Designing a minibinder against a Thermoanaerobacteraceae Fe2+/Zn2+ uptake regulation protein

The target is an Fe2+/Zn2+ uptake regulation protein from Thermoanaerobacteraceae: MQKEEALKKLKAHNYKLTPQRELILDIMLSNQGYLSVKDVYEKVREVFPQVSIDTVYRTLSLLKNLNILNEAIIGNNIMYVAKKHLHNHTMRCLKCGRVFEMEICPLELLIDQIKDFEVVDHKIEIVGYCKECRSNPN

The starting binder is: RRVRLELPEELIELIESDAPITIVYANDEFLGGASPSGGWVNVDDSIDVSVGDTVKVRAYLLEALKISDDDDSNFNEYEAKIIEIDDQ

Structure prediction before any mutation:
């Protein structure tokens, strides 16, 4: 995900881009793996020594709510990672409930056909059965 | 591990109506964020908590977060008790 796309999403939802919010976004977009709240906090306080862990958590949470970050439970901790795609493109298995992220944005194939409309966001969920559940239908 | 909180009715109503960002503290130490469902917190194994302990929950409204990232003027605070600990 490019920083410009994330910034457009923040602006479209009326979030002010504070220096702390921008730094946290930069950390998450430049990192290739999952980071905990504490991991991000330690990096942010190197630049803003007075930042609170609360500010870091609130920022990570709002970025997750905007679908800029994914949240996962790893080793009993909540972890965050930047999404490959700005928009929420998921596939959900109706049998096991597992959720998978699509690698390609379906709207990119159709964007040129959207006319006289400013696209700010979109959500796409495909429902069906994952490979395992399709092979074992009950 | 995760812990389950007995949330006050006012906080449950706020979660359902406004979907705030919640932060939970034990003895003034950051414990974690509550799940969107409002009852479970994933807790670092190094933090010492027990069933029956009282924790603080701060609820930050999303509209306030649009204009500010300041800590001290934009939340509702509640007390909750730990009613279950799940080490799995």
């Amino acid at each position: 995900m490019q920083k410009e796309e994330a910034l457009k999403k923040l602006k479209a939802h009326n979030y002010k881009l504070t220096p702390q919010r921008e730094l946290i976004l930069d950390i998450m977009l430049s990192n290739q793996g999952y980071l905990s709240v504490k991991d991000v906090y330690e990096k942010v306080r190197e630049v803003f020594p007075q930042v609170s862990i609360d500010t870091v958590y609130r920022t990570l949470s709002l970025l997750k709510n905007l679908n800029i970050l994914n949240e996962a439970i790893i080793g009993n901790n909540i972890m965050y990672v930047a999404k490959k795609h700005l928009h929420n493109h998921t596939m959900r298995c109706l049998k096991c409930g597992r959720v998978f992220e699509m690698e390609i944005c379906p709207l990119e194939l159709l964007i040129d056909q959207i006319k006289d409309f400013e696209v700010v966001d979109h959500k796409i969920e495909i429902v069906g059965y994952c490979k395992e559940c399709r092979s074992n239908p009950n | 591990r995760r812990v389950r909180l007995e949330l006050p009715e006012e906080l449950i109503e706020l979660i359902e109506s406004d979907a705030p960002i919640t932060i939970v503290y034990a003895n003034d130490e950051f414990l974690g964020g509550a799940s969107p469902s409002g009852g479970w917190v994933n807790v670092d194994d190094s933090i010492d908590v027990s069933v029956g302990d009282t924790v603080k929950v701060r609820a930050y409204l999303l509209e306030a977060l649009k204009i500010s990232d300041d800590d001290d003027s934009n939340f509702n605070e509640y007390e909750a008790k730990i009613i279950e600990i799940d080490d799995q």

Every structure and binding outcome here comes from computation, not measurement.

Should I prioritize D45H/K66R when choosing which binders to make? No, predicted binding falls, and the starting design remains the incumbent. Binder loop residue Asp45 grazes target Asn76, whereas histidine finds no lasting partner. In the binder's second helix, Arg66 lies against target Asn14 and Tyr15 as lysine does, but loses the backbone hydrogen bond with target Lys16. Hydrogen bonds to target Arg21 and Ser52 also go, while one to Asp54 appears. The losses may outweigh the gain, though neither edit can be blamed alone.

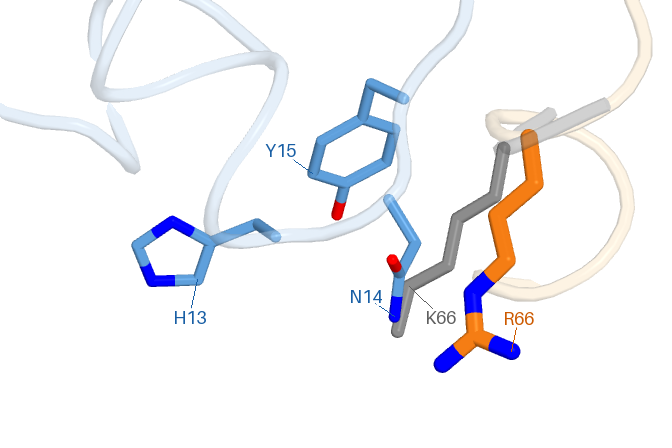
K66R is shown near target His13, Asn14 and Tyr15, with the old side chain gray, the new one orange and target residues blue. The close-ups each come from a single predicted structure, whose polar contacts are dashed; the text goes by what most predictions agree on, which may be fewer bonds.

Which word fits the G33M variant's predicted binding, stronger or weaker? Weaker. Binder Gly33 sits in a loop, just brushing target Tyr57 and Ile78, and with methionine the complex cannot be modelled reliably. The loop may need glycine's small size or backbone freedom.

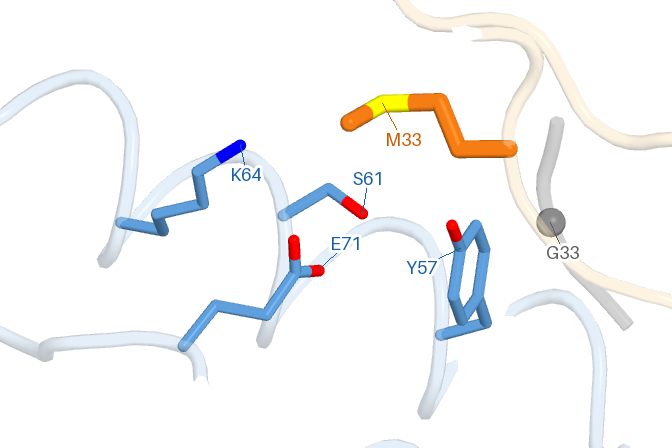
G33M is shown with target Tyr57, Ser61, Lys64 and Glu71.

After K66E/D69Y, how well is this binder expected to bind? Probably less well than before. In the incumbent, binder Lys66 rests on target Asn14 and Tyr15, while binder loop residue Asp69 hydrogen-bonds to target Thr18 and, through its backbone, Arg58. The variant has no dependable structure, so reversed charge at 66 and added bulk at 69 are only possible causes.

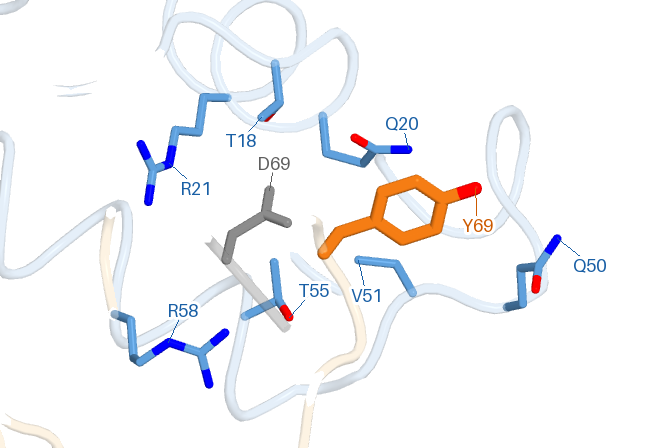
D69Y is shown with target residues including Thr18, Arg21 and Arg58.

If we make I23T/D87N, do we lose predicted affinity? No, we gain it, and both edits enter the incumbent. On the binder's second strand, Ile23 contacts target Asp54 and Tyr57, whereas Thr23 contacts Tyr57 and Arg58. Binder Phe30 now reaches target Asp54, and binder Ile21 leaves target Tyr57. A smaller, polar side chain plausibly suits this partly charged helix surface. Binder loop position 87 makes no lasting contact either way, so I23T is the likelier cause, although it is not tested alone.

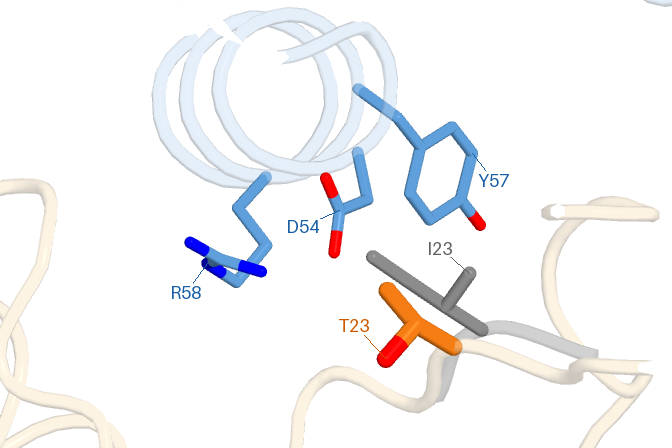
I23T is shown with target Asp54, Tyr57 and Arg58.

If the binder carried D69A, would its modelled binding get stronger? No, it would weaken greatly. In the incumbent, binder Asp69 hydrogen-bonds to target Thr18 and forms a salt bridge with target Arg21. Alanine gives up both, merely touching Arg21 and keeping the backbone bond to target Arg58. Binder Ser68 also loses its bond to Arg21, and a new one from binder Thr23 to target Asp54 does not compensate. Alanine seems to remove useful polar contacts while offering too little in exchange.

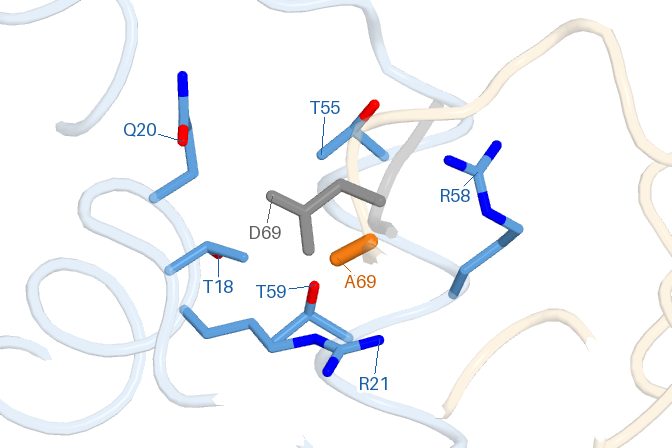
D69A is shown with target residues including Thr18, Arg21 and Arg58.

Should I prioritize making T23E/D70Y? No, predicted binding falls steeply. Binder Thr23 lies against target Tyr57 and Arg58, and binder loop residue Asp70 skims target Thr55 and Arg58. The variant cannot be placed with confidence. Glutamate might repel target Asp54, or tyrosine might remove helpful negative charge near Arg58.

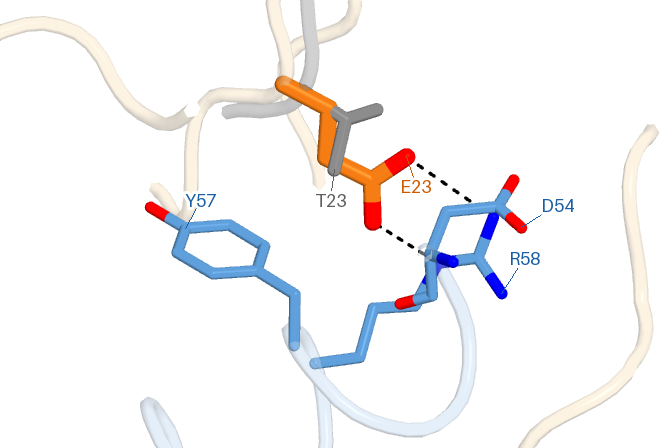
T23E is shown with target Asp54, Tyr57 and Arg58.

Is stronger or weaker the word for the L65Q/K66S variant's predicted binding? Much weaker. In the binder's second helix, the backbones of Leu65 and Lys66 bond to target Arg21 and Lys16, respectively. No trustworthy complex emerges after the edits. Side chains help hold a backbone in position, so losing leucine's hydrophobic bulk or lysine's long stem could unsettle these bonds.

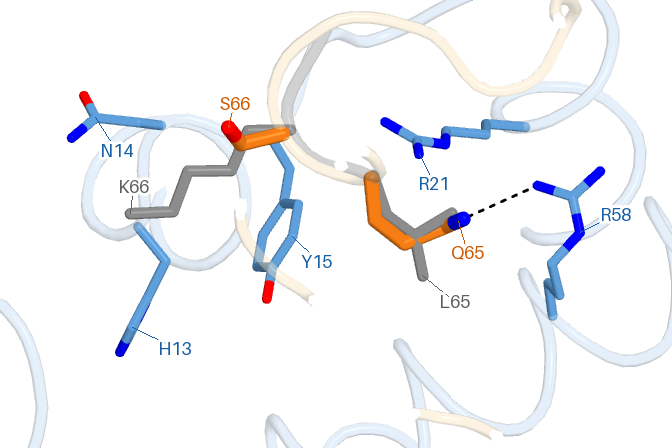
L65Q/K66S is shown with target residues including Asn14, Tyr15 and Arg21.

After N42L/K66R, how well is the binder predicted to bind? Probably about as well as before, so the incumbent stays. On the binder's fourth strand, Asn42 contacts target Ile78, and leucine adds Ile73 and Asn77. Binder Arg66 retains lysine's contacts and adds hydrogen bonds to target His13 and Arg21, yet the extra contacts bring no clear benefit. Arginine's acceptability here casts suspicion on D45H in the first trial, unless leucine is masking a cost.

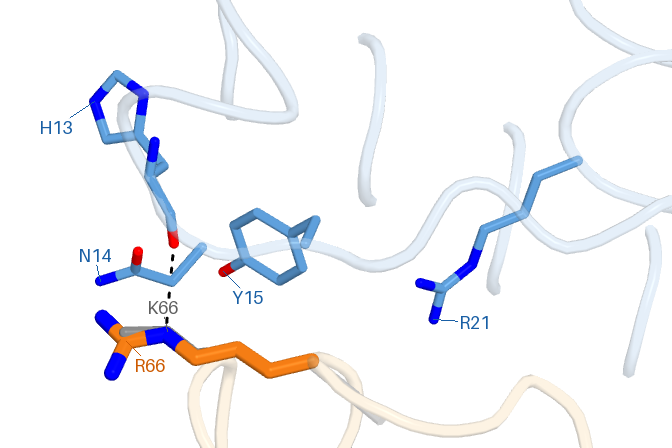
K66R is shown with target His13, Asn14, Tyr15 and Arg21.

If we make R1M/N42Y, does computed affinity drop? No, it rises, and both edits are carried forward. Binder position 1, on the first strand, only grazes target Asn76 before and after. Binder Tyr42 keeps asparagine's contact with target Ile78 and extends to Ile73 and Asn76. A broad aromatic ring may cover these hydrophobic strand residues better than asparagine or leucine, though a contribution from Met1 cannot be excluded.

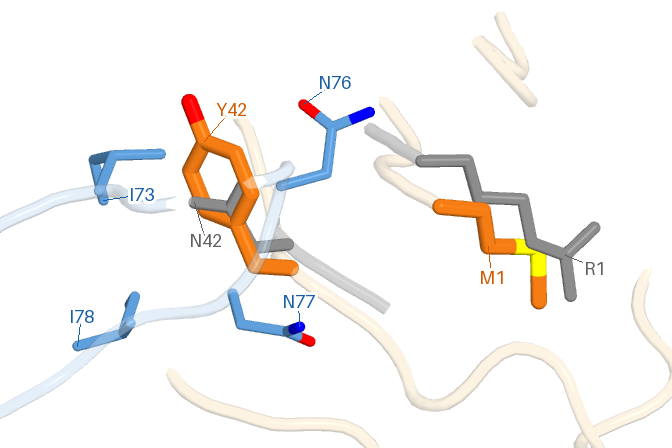
R1M/N42Y is shown with target Ile73, Asn76, Asn77 and Ile78.

Would carrying F30N/K66Y strengthen predicted binding? No, it would weaken it sharply. Phe30, on the binder's third strand, covers target Ile53, Asp54 and Tyr57, while binder Lys66 meets target Asn14, Tyr15 and Lys16. The variant's placement is too uncertain to read contacts from. Asparagine may forfeit hydrophobic packing, tyrosine may crowd its site, or both.

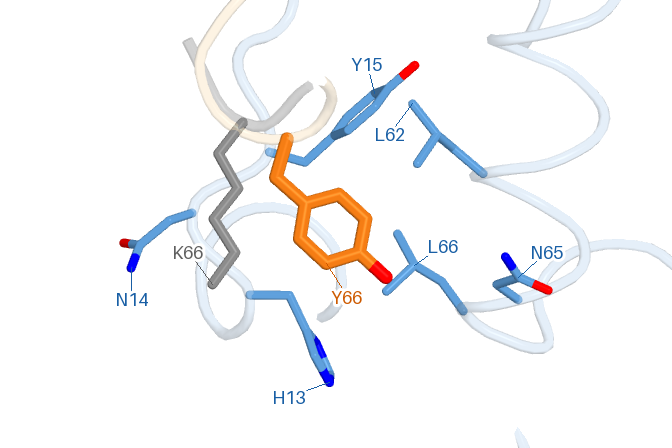
K66Y is shown with target residues including Asn14, Tyr15 and Leu62.

Does M1L deserve priority among binders to make? Not particularly, since predicted binding is essentially unchanged, and Met1 stays. Either side chain at the binder's tip only brushes target Asn76. Binder Asp69 gains a salt bridge with target Arg21, without evident benefit.

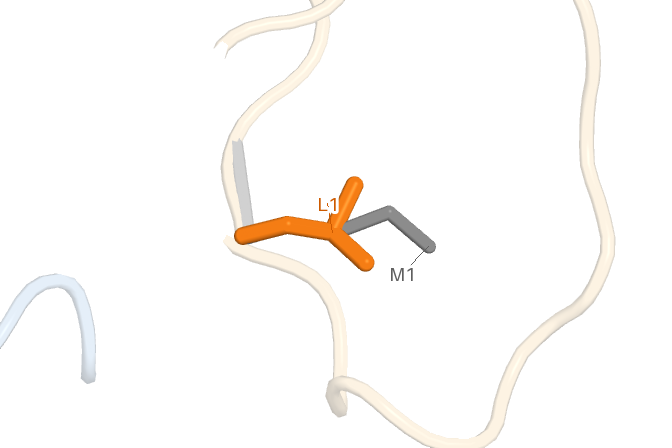
M1L is shown with the old binder laid onto the new pose and no target residue near enough to draw.

Which describes the L62V variant's modelled binding, stronger or weaker? Neither, as it is about equal, and the edit is left behind. Binder Leu62, in the second helix, lightly touches target Tyr15 and Asn65, and valine grazes only Tyr15. Polar contacts appear elsewhere with target His13 and Arg21, but position 62 itself seems peripheral.

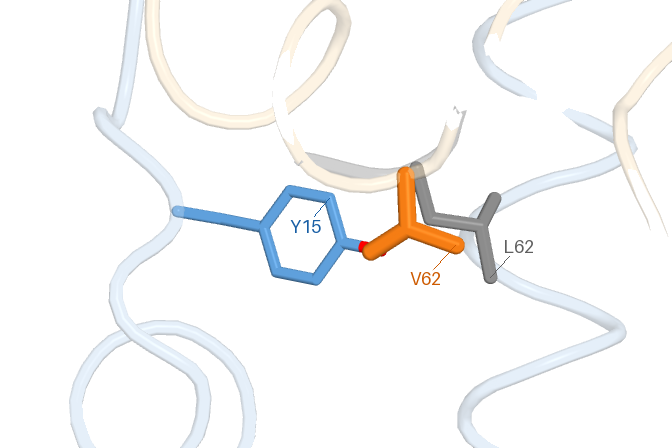
L62V is shown beside target Tyr15, with the old binder laid onto the new pose.

After K66I/D69L, what binding should we expect? Probably much the same as before, so the incumbent holds. Binder Ile66 keeps target Tyr15 and the Lys16 backbone bond, trades target Asn14 for target Leu62, and adds a backbone bond to Arg21. Binder Leu69 gives up aspartate's bonds to target Thr18 and Arg58 and leans on Lys16. New hydrophobic packing may offset the polar losses, as alanine at 69 alone could not, but the two edits' shares are unknown.

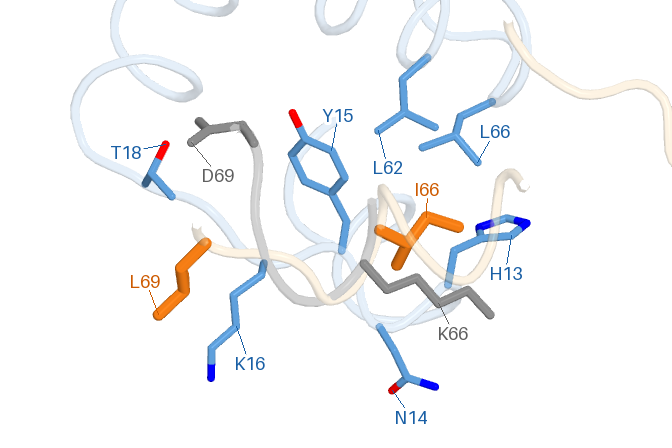
K66I/D69L is shown with target residues including Tyr15, Lys16, Thr18 and Leu62.

If we make L62E, do we lose affinity? No, predicted affinity is kept, though the edit is not adopted. Like valine, binder Glu62 skims target Tyr15 and loses touch with Asn65. The binder loop gains backbone bonds to target Thr55 and Arg58 to no clear effect. Tolerance of both a smaller and a charged residue fits a position at the interface's edge.

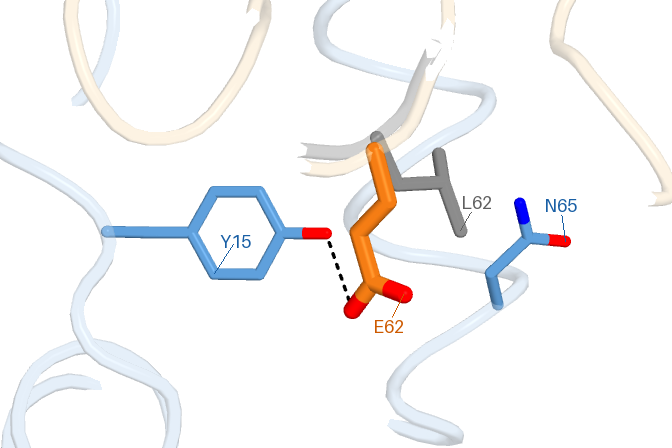
L62E is shown with target Tyr15 and Asn65.

If the binder carried G33Y/D69Q, would computed binding get stronger? No, it would be far weaker. Binder Gly33 sits just within reach of target Tyr57, and binder Asp69 bonds to target Thr18 and Arg58. The variant yields no reliable arrangement. Bulk at 33 is suspect, given the methionine result, but losing the charge at 69 may also matter.

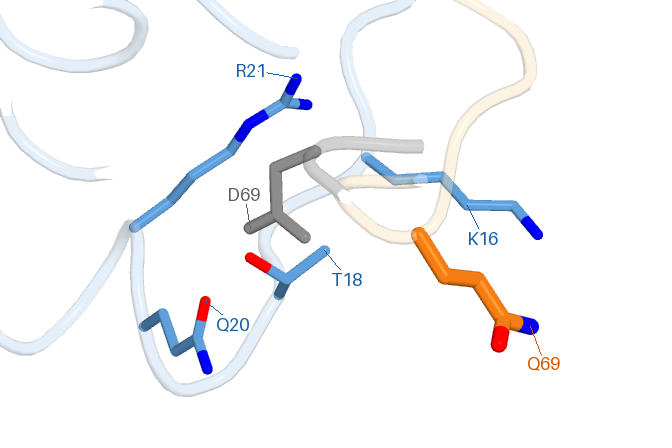
D69Q is shown with target Lys16, Thr18, Gln20 and Arg21, with the variant laid onto the earlier design's pose.

Should I prioritize Y25R? Yes, predicted binding rises, and the variant becomes the incumbent. On the binder's second strand, Tyr25 touches and hydrogen-bonds to target Asp54, whereas arginine forms a salt bridge with it. Binder Asp69 and Asp70 gain backbone bonds to target Thr55 and Arg58, respectively, while binder Thr23 leaves target Tyr57. Those same bonds accompany L62E without benefit, so the new charge pairing is the likelier explanation.

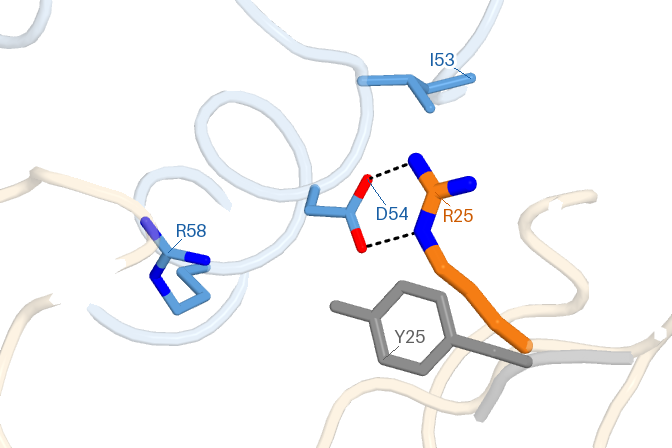
Y25R is shown with target Ile53, Asp54 and Arg58.

The best design carries R1M/I23T/Y25R/N42Y/D87N and is predicted to bind far better than the start, with a confidently modelled interface: MRVRLELPEELIELIESDAPITTVRANDEFLGGASPSGGWVYVDDSIDVSVGDTVKVRAYLLEALKISDDDDSNFNEYEAKIIEIDNQ

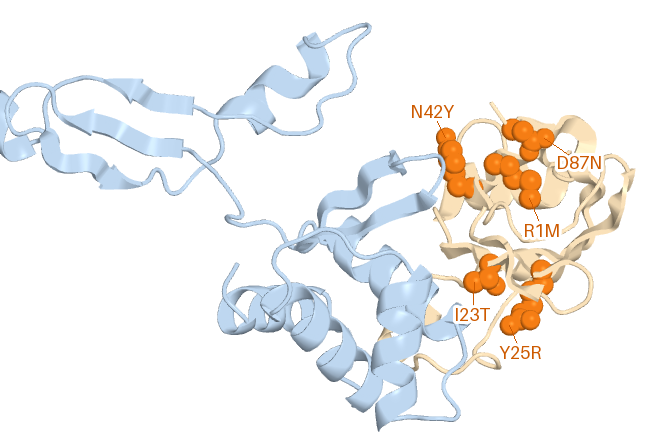
The final complex is shown with the target pale blue, the binder pale orange and side chains that differ from the start as orange spheres.

Along the target helix from Ile53 to Leu62, the predictions favor binder Arg25 opposite target Asp54 and probably a small polar residue at binder position 23, with binder Ile21 and Phe30 supplying hydrophobic packing. Target Ile73 and Ile78 appear to suit an aromatic ring at binder position 42.

The predictions also favor preserving the backbone bonds from binder positions 65 and 66 to target Arg21 and Lys16, with a side chain at 66 that can lie against target Tyr15. The binder's acidic loop, Asp69 through Asp71, complements target Thr18, Ser52, Thr55 and Arg58, although leucine at 69 is tolerated alongside isoleucine at 66. Binder positions 1 and 62 allow some variety. The clearest things to avoid are alanine at 69 and bulk at 33, while glutamate at 23, asparagine at 30, glutamine at 65, and glutamate, serine or tyrosine at 66 are suspect only from paired edits.